# A minibinder for a loop and helix of a Rhodobacterales acyl-CoA thioesterase

How can a binder grip a surface with so few large side chains? This site on an acyl-CoA thioesterase from Rhodobacterales runs from a partly polar loop into a helix rich in small, nonpolar residues. A partner must cover shallow hydrophobic ground while satisfying the polar groups beside it.

Target: MPVPLPRFDTLSPGALAIAKVPGDWPFGIADAVRFNELDVLNHANNAAYVSWLENVRIAYFMDYGITDYVSEDRPTIVMRNLEIDFREPLHLAERYVVTARSVEYGRSSWRMENAIFRDGAVAATATCILVTTTPDGRAAAPLRPGIIEAITTRDGARPRG

Starting design, a 93-residue minibinder: SARLRELALKQLVKMLRDLKVLLTPEQRRKLEEFLETFERKAREEMKSPEEMGRTASRFLPTLGIWVEITFVEKGDRVIQKVKILPEGTPPSQ

Here is the predicted structure of the unmutated complex.
């Protein structure tokens, strides 16, 4: 039984440029702050930013062909760390763009950078380490050649060392 | 090559479709009308990625978007370039 895949309003580099998103990002998604994401101060809570960063990773992996999330042979990918710099609050119904770029990789891991933009201005930045593992999640596994090809070709990711 | 032309066309069509989230409903209707025939015309009547980019660049001012779209070949890949033009600036030929 197939699982419905999430859908995102993805933005290629040309669309990002037209949206006036600075920084020559290779990929992003557009969305808006939802009612259930607000804190008591009517700002998007910090957990919402983490969710938006997850959304762009999901969209990114599907668009780059890294995983389809349903094949039995799909890679298992875990996030080892996440660092977020919160710059500006977002409010109900404000539109934002979340971007992604893979910048370097090693044997079993790679580093992704993200930013969240409102009207072309940075609301947050982030970086994370992603690791491919064995299917049970217990050990690191080498990055698949397809992952390396996608992130080097589209994002210019460089090998570590 | 025919493979690189198809890659460029797919990139261009994807970029155009991505724009919908940035457009008003009226602008979306104009874009949808353009796209109804663009992909077929590009395959049947346009000989190069340059011609495809020119055609799209000439359409986009009707949506208030002022750009010049070009393509650069690198090995077995094609890279789409979008240059933002000052408002009211016609794309070059």
């Amino acid at each position: 039984m197939p699982v419905p895949l999430p859908r995102f309003d993805t933005l290629s580099p040309g669309a990002l440029a037209i949206a006036k998103v600075p920084g020559d990002w290779p990929f992003g998604i557009a969305d808006a702050v939802r009612f259930n994401e607000l804190d008591v101060l009517n700002h998007a809570n910090n957990a919402a930013y983490v969710s938006w960063l997850e959304n762009v990773r999901i969209a990114y992996f599907m668009d780059y062909g890294i995983t389809d999330y349903v094949s039995e042979d799909r890679p298992t990918i875990v996030m080892r760390n996440l660092e977020i710099d919160f710059r500006e609050p977002l409010h109900l119904a404000e539109r934002y763009v979340v971007t992604a770029r893979s910048v370097e990789y090693g044997r079993s891991s790679w580093r992704m950078e993200n930013a969240i933009f409102r009207d072309g201005a940075v609301a947050a930045t982030a970086t994370c380490i992603l690791v491919t593992t064995t299917p049970d999640g217990r050990a690191a596994a080498p990055l698949r050649p397809g992952i390396i090809e996608a992130i080097t070709t589209r994002d210019g990711a460089r090998p570590r060392g | 090559s025919a493979r690189l032309r198809e890659l460029a066309l797919k990139q261009l069509v994807k970029m155009l479709r991505d724009l919908k989230v940035l457009l008003t409903p009226e602008q979306r209707r104009k874009l949808e009308e353009f796209l109804e025939t663009f992909e077929r015309k590009a395959r049947e009547e346009m000989k190069s990625p340059e011609e495809m980019g020119r055609t799209a660049s000439r359409f986009l001012p009707t949506l208030g978007i002022w750009v010049e779209i070009t393509f650069v070949e690198k090995g077995d890949r094609v890279i789409q370039k979008v240059k933002i033009l000052p408002e009211g600036t016609p794309p070059s030929q």

All structures, and every gain or loss in binding, come from computation and have not been checked by experiment. Each mutant is built on and compared with the working design, the best so far. Changes are always in the binder.

## The binder's second strand and first helix

Problem: What does Gln80Glu do in the second strand?

Solution: The mutant is predicted to bind more tightly and becomes the working design. Gln80 only grazes target Gly14, and Glu80 makes no lasting contact, so direct contacts do not explain the gain. Nearby, binder Val82 now rests against target Ile18.

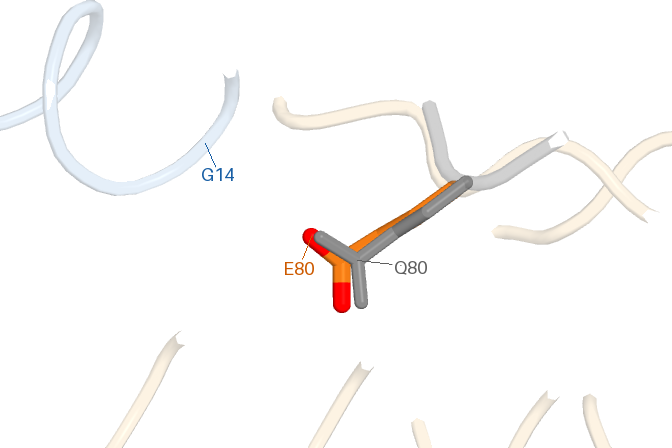
Gln80Glu near target Gly14, with the old side chain gray, the new one orange and target residues blue. The close-ups each come from a single predicted structure, whose polar contacts are dashed; a bond that most other predictions lack is treated as absent in the text.

Problem: How does Ile84Arg fare on the same strand?

Solution: It is expected to hurt badly and is dropped. Ile84 lies against target Ala17 and Ile18, whereas the mutant has no reliably modelled binding position. A long, charged side chain probably suits this nonpolar patch poorly.

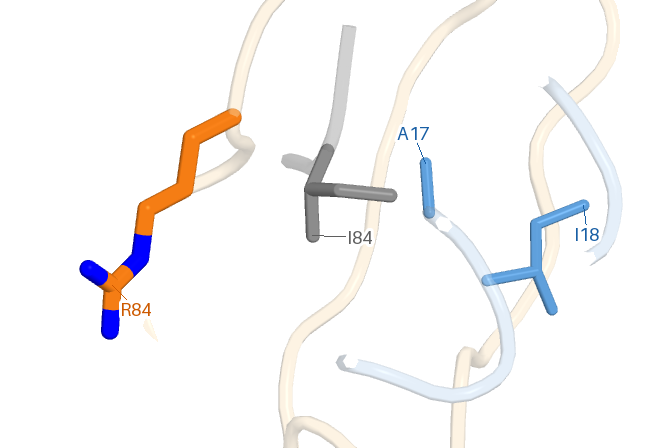
Ile84Arg, overlaid on the earlier design's pose, with target Ala17 and Ile18.

Problem: What follows from Leu19Val in the first helix?

Solution: Predicted binding is much weaker, so Leu19 stays. Valine still touches target Ala15 and Ile18, but binder Asp18 loses the former and binder Val82 the latter. The shorter side chain, also less suited to helices, may unsettle its neighbors.

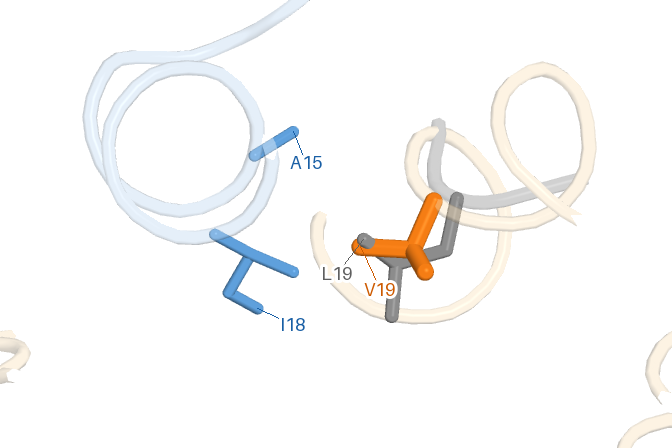
Leu19Val with target Ala15 and Ile18.

Problem: What is the effect of Glu80His?

Solution: This mutant is predicted to bind worse and is set aside. Histidine forms a hydrogen bond to the backbone of target Gly14, where glutamate has no steady contact. An added bond need not mean a better design.

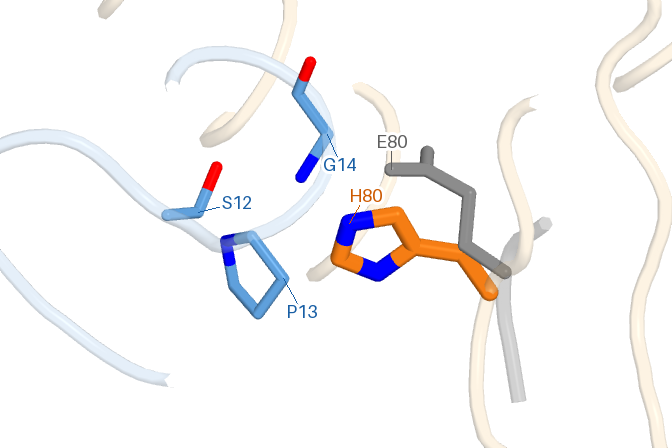
Glu80His with target Ser12, Pro13 and Gly14.

Problem: And Glu80Leu?

Solution: It is predicted to bind far more weakly, and Glu80 remains. Neither side chain holds the target steadily. Binder Val21 and Val82 gain target Leu11 and Ala17, respectively, but binder Lys14, Asp18 and Ile84 lose their links to target Thr10, Ala15 and Ala17. Leucine may shift how the binder sits.

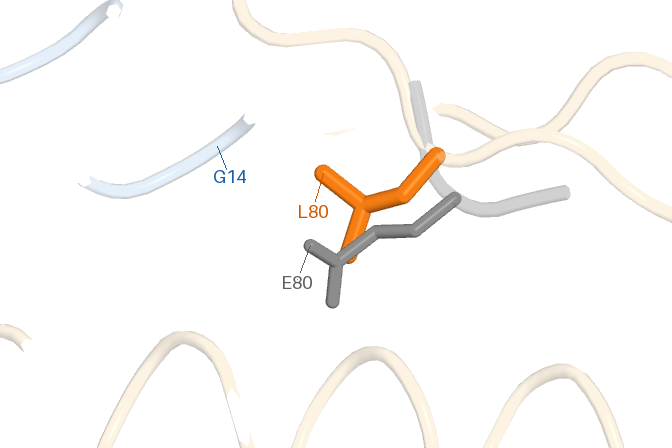
Glu80Leu near target Gly14.

Problem: What comes of Val21Leu in the first helix?

Solution: The change is expected to hurt greatly and is not kept. Val21 nestles against target Asp9 and Ala30, but with leucine no dependable complex emerges. Its longer reach may crowd this spot.

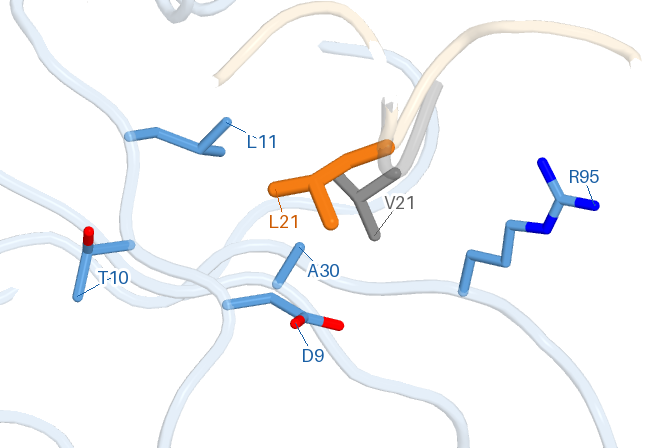
Val21Leu with target Asp9, Thr10, Leu11, Ala30 and Arg95.

Problem: How does Lys14Leu + Glu80Gln compare?

Solution: The pair is predicted to bind much worse and is discarded. Leu14 cannot make lysine's hydrogen bond to target Thr10, Gln80 merely brushes target Gly14, and binder Met15 loses target Ala15. Undoing the earlier gain at position 80 probably contributes, but the leucine's own effect is not isolated.

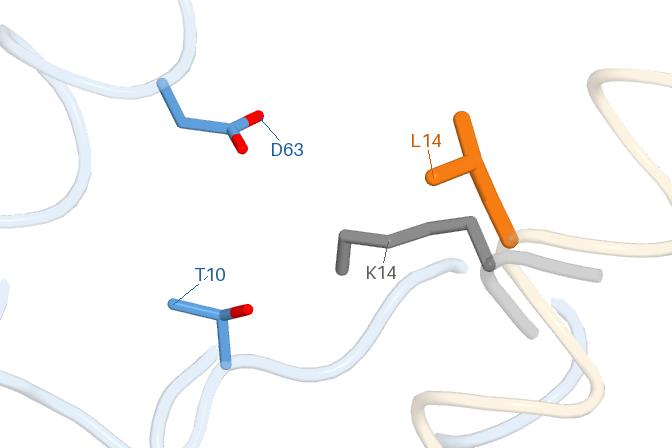
Lys14Leu with target Thr10 and Asp63.

Problem: What happens with Leu19Trp + Arg77His?

Solution: Far weaker binding is predicted, and neither change is retained. Leu19 covers target Ala15 and Ile18, and Arg77, in the second strand, lightly touches target Thr153. The mutant cannot be placed with confidence. Tryptophan may be too bulky, though either change could be responsible.

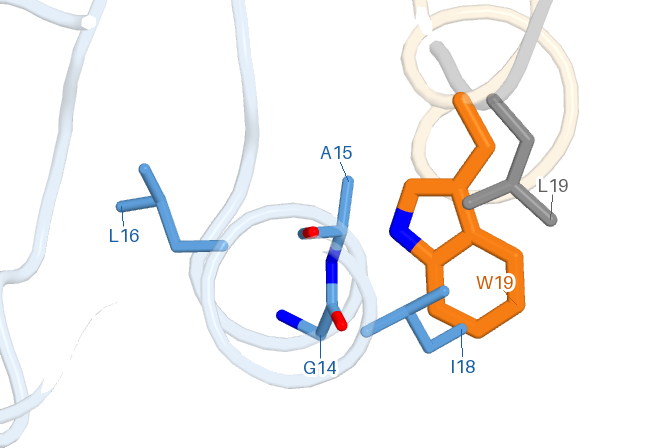
Leu19Trp, overlaid on the earlier design's pose, with target Gly14, Ala15, Leu16 and Ile18.

## The target's loop and the binder's third helix

Problem: What does Asp18Glu do opposite the target's loop?

Solution: The mutant is predicted to bind better and becomes the working design. Both acids form hydrogen bonds to the side chain and backbone of target Ser12. Aspartate lies against target Leu11 and Ala15, while glutamate lies along Thr10, Leu11 and Ser12. Its extra carbon seems to fit the loop better, even though binder Lys14 loses its bond to target Thr10.

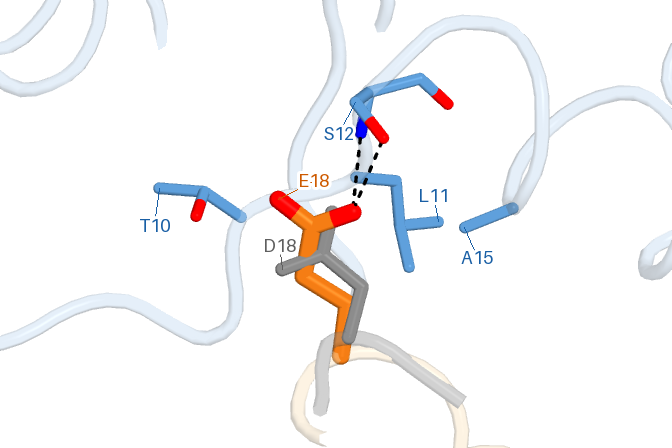
Asp18Glu with target Thr10, Leu11, Ser12 and Ala15.

Problem: What about Arg58Glu in the third helix?

Solution: Predicted binding is about the same, and Arg58 stays. Neither residue has a lasting target contact, which probably explains why reversing the charge matters so little.

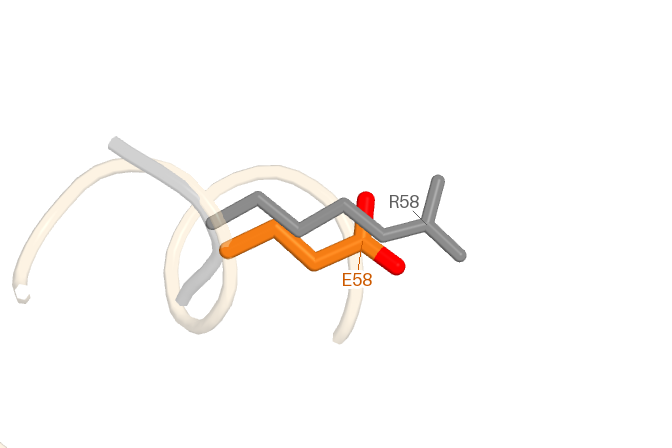
Arg58Glu, with no target residue near enough to be drawn.

Problem: And Thr55Val, in the same helix?

Solution: It is expected to make little difference and is not adopted. A methyl replaces a hydroxyl, but neither side chain engages the target.

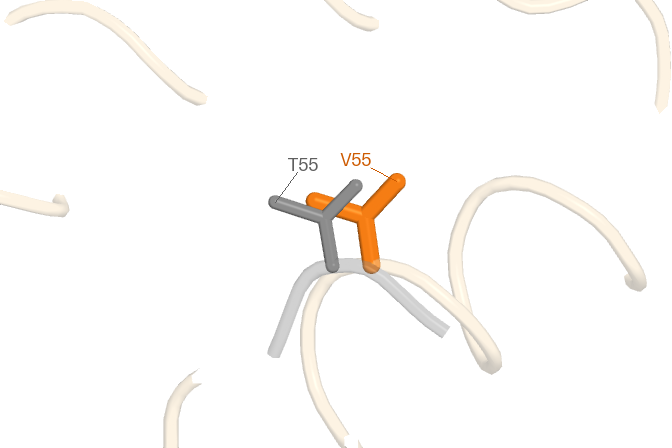
Thr55Val, with no target residue within drawing range.

## The flanks and center of the interface

Problem: How does Val21Ala fare?

Solution: Weaker binding is predicted, so valine remains. Alanine keeps target Asp9 but loses Ala30, and binder Leu22 loses a contact with target Ile18. A lone methyl appears too small for the space.

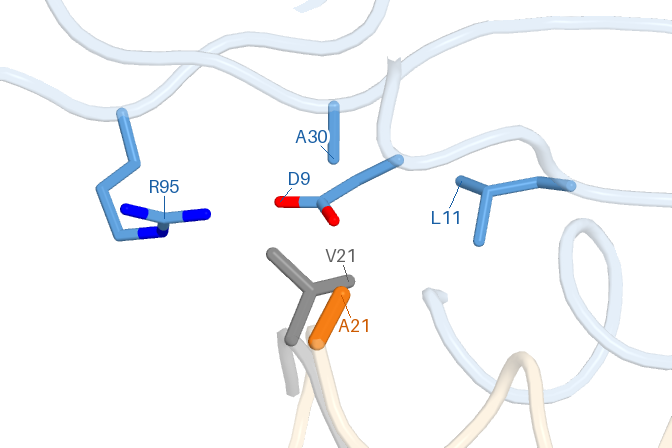
Val21Ala with target Asp9, Leu11, Ala30 and Arg95.

Problem: What results from Arg77Met?

Solution: It is expected to hurt severely and is dropped. Arg77 rests on target Thr153, while the methionine mutant has no trustworthy bound arrangement. Arginine's charge or reach may matter, but this modest contact does not explain so large a loss.

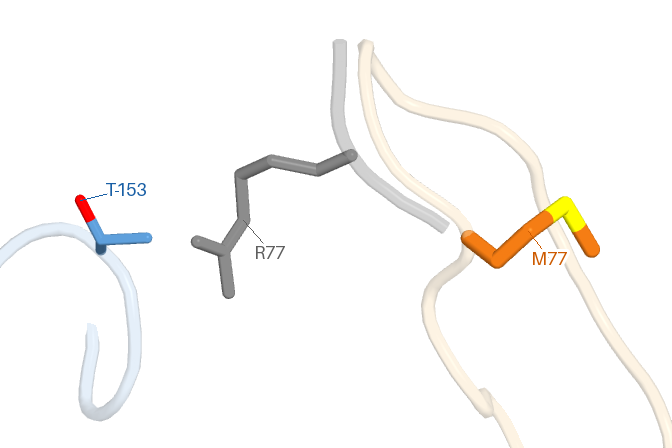
Arg77Met, overlaid on the earlier design's pose, with target Thr153.

Problem: What does Pro61Lys + Ile79Val bring?

Solution: The pair is predicted to bind more tightly, and both changes enter the working design. Position 61, in the third helix, has no steady target contact either way. In the second strand, Val79 meets target Pro13, which Ile79 does not hold. Binder Glu80 gains a hydrogen bond to target Ser12, binder Arg77 lies against target Arg154 despite their like charges, and binder Ile84 loses target Ile18. The strand may sit more snugly, but neither change can be credited alone.

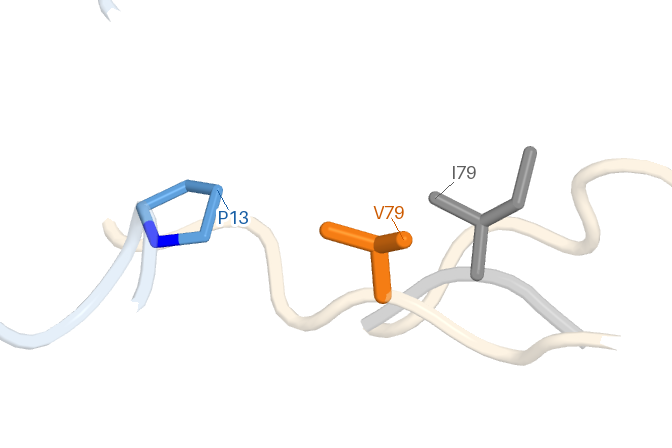
Ile79Val with target Pro13.

Problem: What is the effect of Glu80Asp?

Solution: The mutant is predicted to bind far worse, and glutamate stays. Glu80 now lies on target Gly14 and bonds to its backbone and to target Ser12. Aspartate only skims Gly14, and binder Val79 loses target Pro13. The charge is unchanged, so length probably matters too.

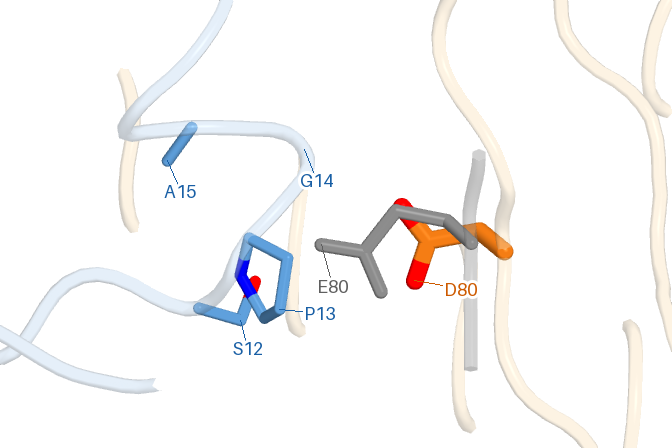
Glu80Asp with target Ser12, Pro13, Gly14 and Ala15.

Problem: How does Glu18Ser compare?

Solution: It is expected to hurt and is not kept. Serine loses both bonds to target Ser12 and makes only glancing contact with the loop and target Ala15, probably for lack of reach and a carboxylate. Like charges also draw close: binder Lys14 to target Arg154, and binder Asp76 to target Glu149.

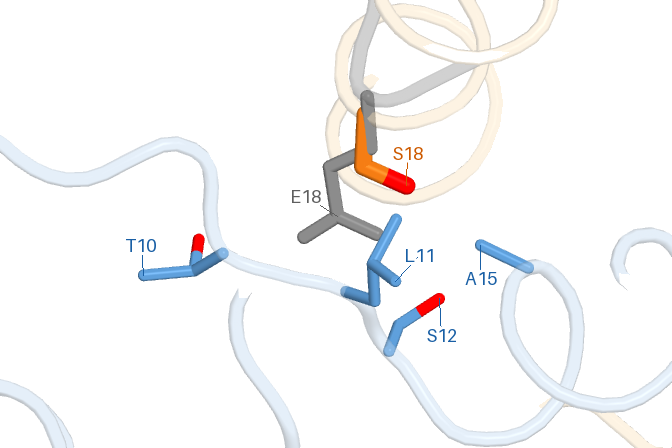
Glu18Ser with target Thr10, Leu11, Ser12 and Ala15.

Problem: What follows from Val21Ile?

Solution: This mutant is predicted to bind more weakly, so Val21 stays. Isoleucine keeps target Asp9 and Ala30, and binder Ile84 regains target Ile18. However, binder Arg77 leaves target Arg154 and binder Val79 leaves target Pro13. The extra carbon may nudge the binder out of position.

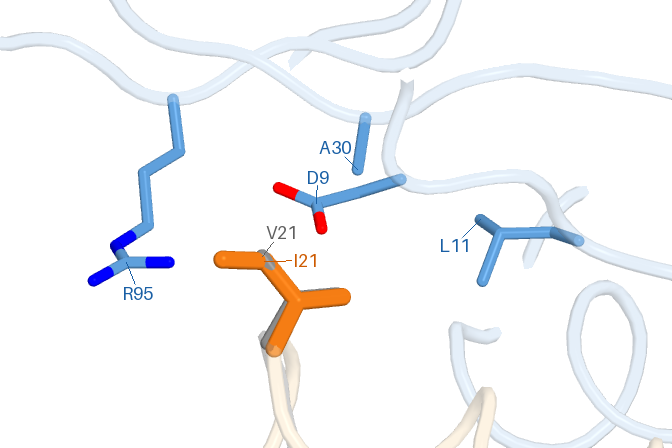
Val21Ile with target Asp9, Leu11, Ala30 and Arg95.

## The whole interface

The best design carries Asp18Glu + Pro61Lys + Ile79Val + Gln80Glu. It is predicted to bind far better than the starting design, and its interface is modelled with confidence.

Final design: SARLRELALKQLVKMLRELKVLLTPEQRRKLEEFLETFERKAREEMKSPEEMGRTASRFLKTLGIWVEITFVEKGDRVVEKVKILPEGTPPSQ

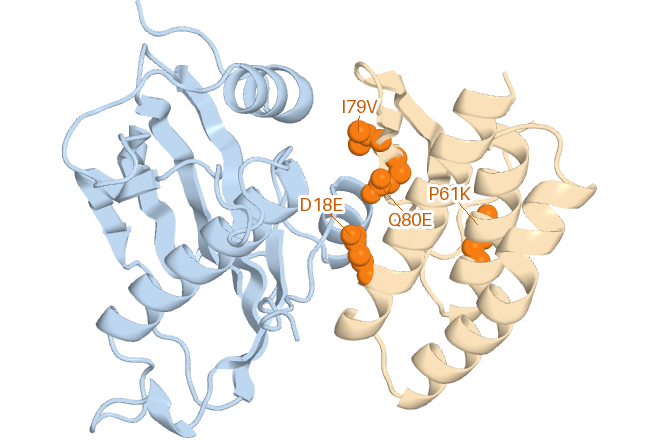
The final complex, with the target pale blue, the binder pale orange and side chains that differ from the start as orange spheres.

The predictions favor glutamates at binder positions 18 and 80, both bonding to target Ser12, with Glu80 also reaching the backbone of target Gly14. Shorter side chains do worse at both positions, as do the uncharged ones tried.

They also favor a close, nonpolar cover for the target's helix from Pro13 to Ala19, supplied by binder Met15, Leu19, Leu22, Ile65, Val79 and Val82. Position 19 prefers leucine to valine. Position 21, against target Asp9 and Ala30, prefers valine to the smaller and larger residues tried. Arg77 is favored over methionine, although it ends up beside a like charge.

The predictions argue against shortening either glutamate, resizing Val21, or putting arginine at position 84, even though Ile84 has no steady target contact in the final model. The changes tried at binder positions 55 and 58, away from the target, offer no expected gain.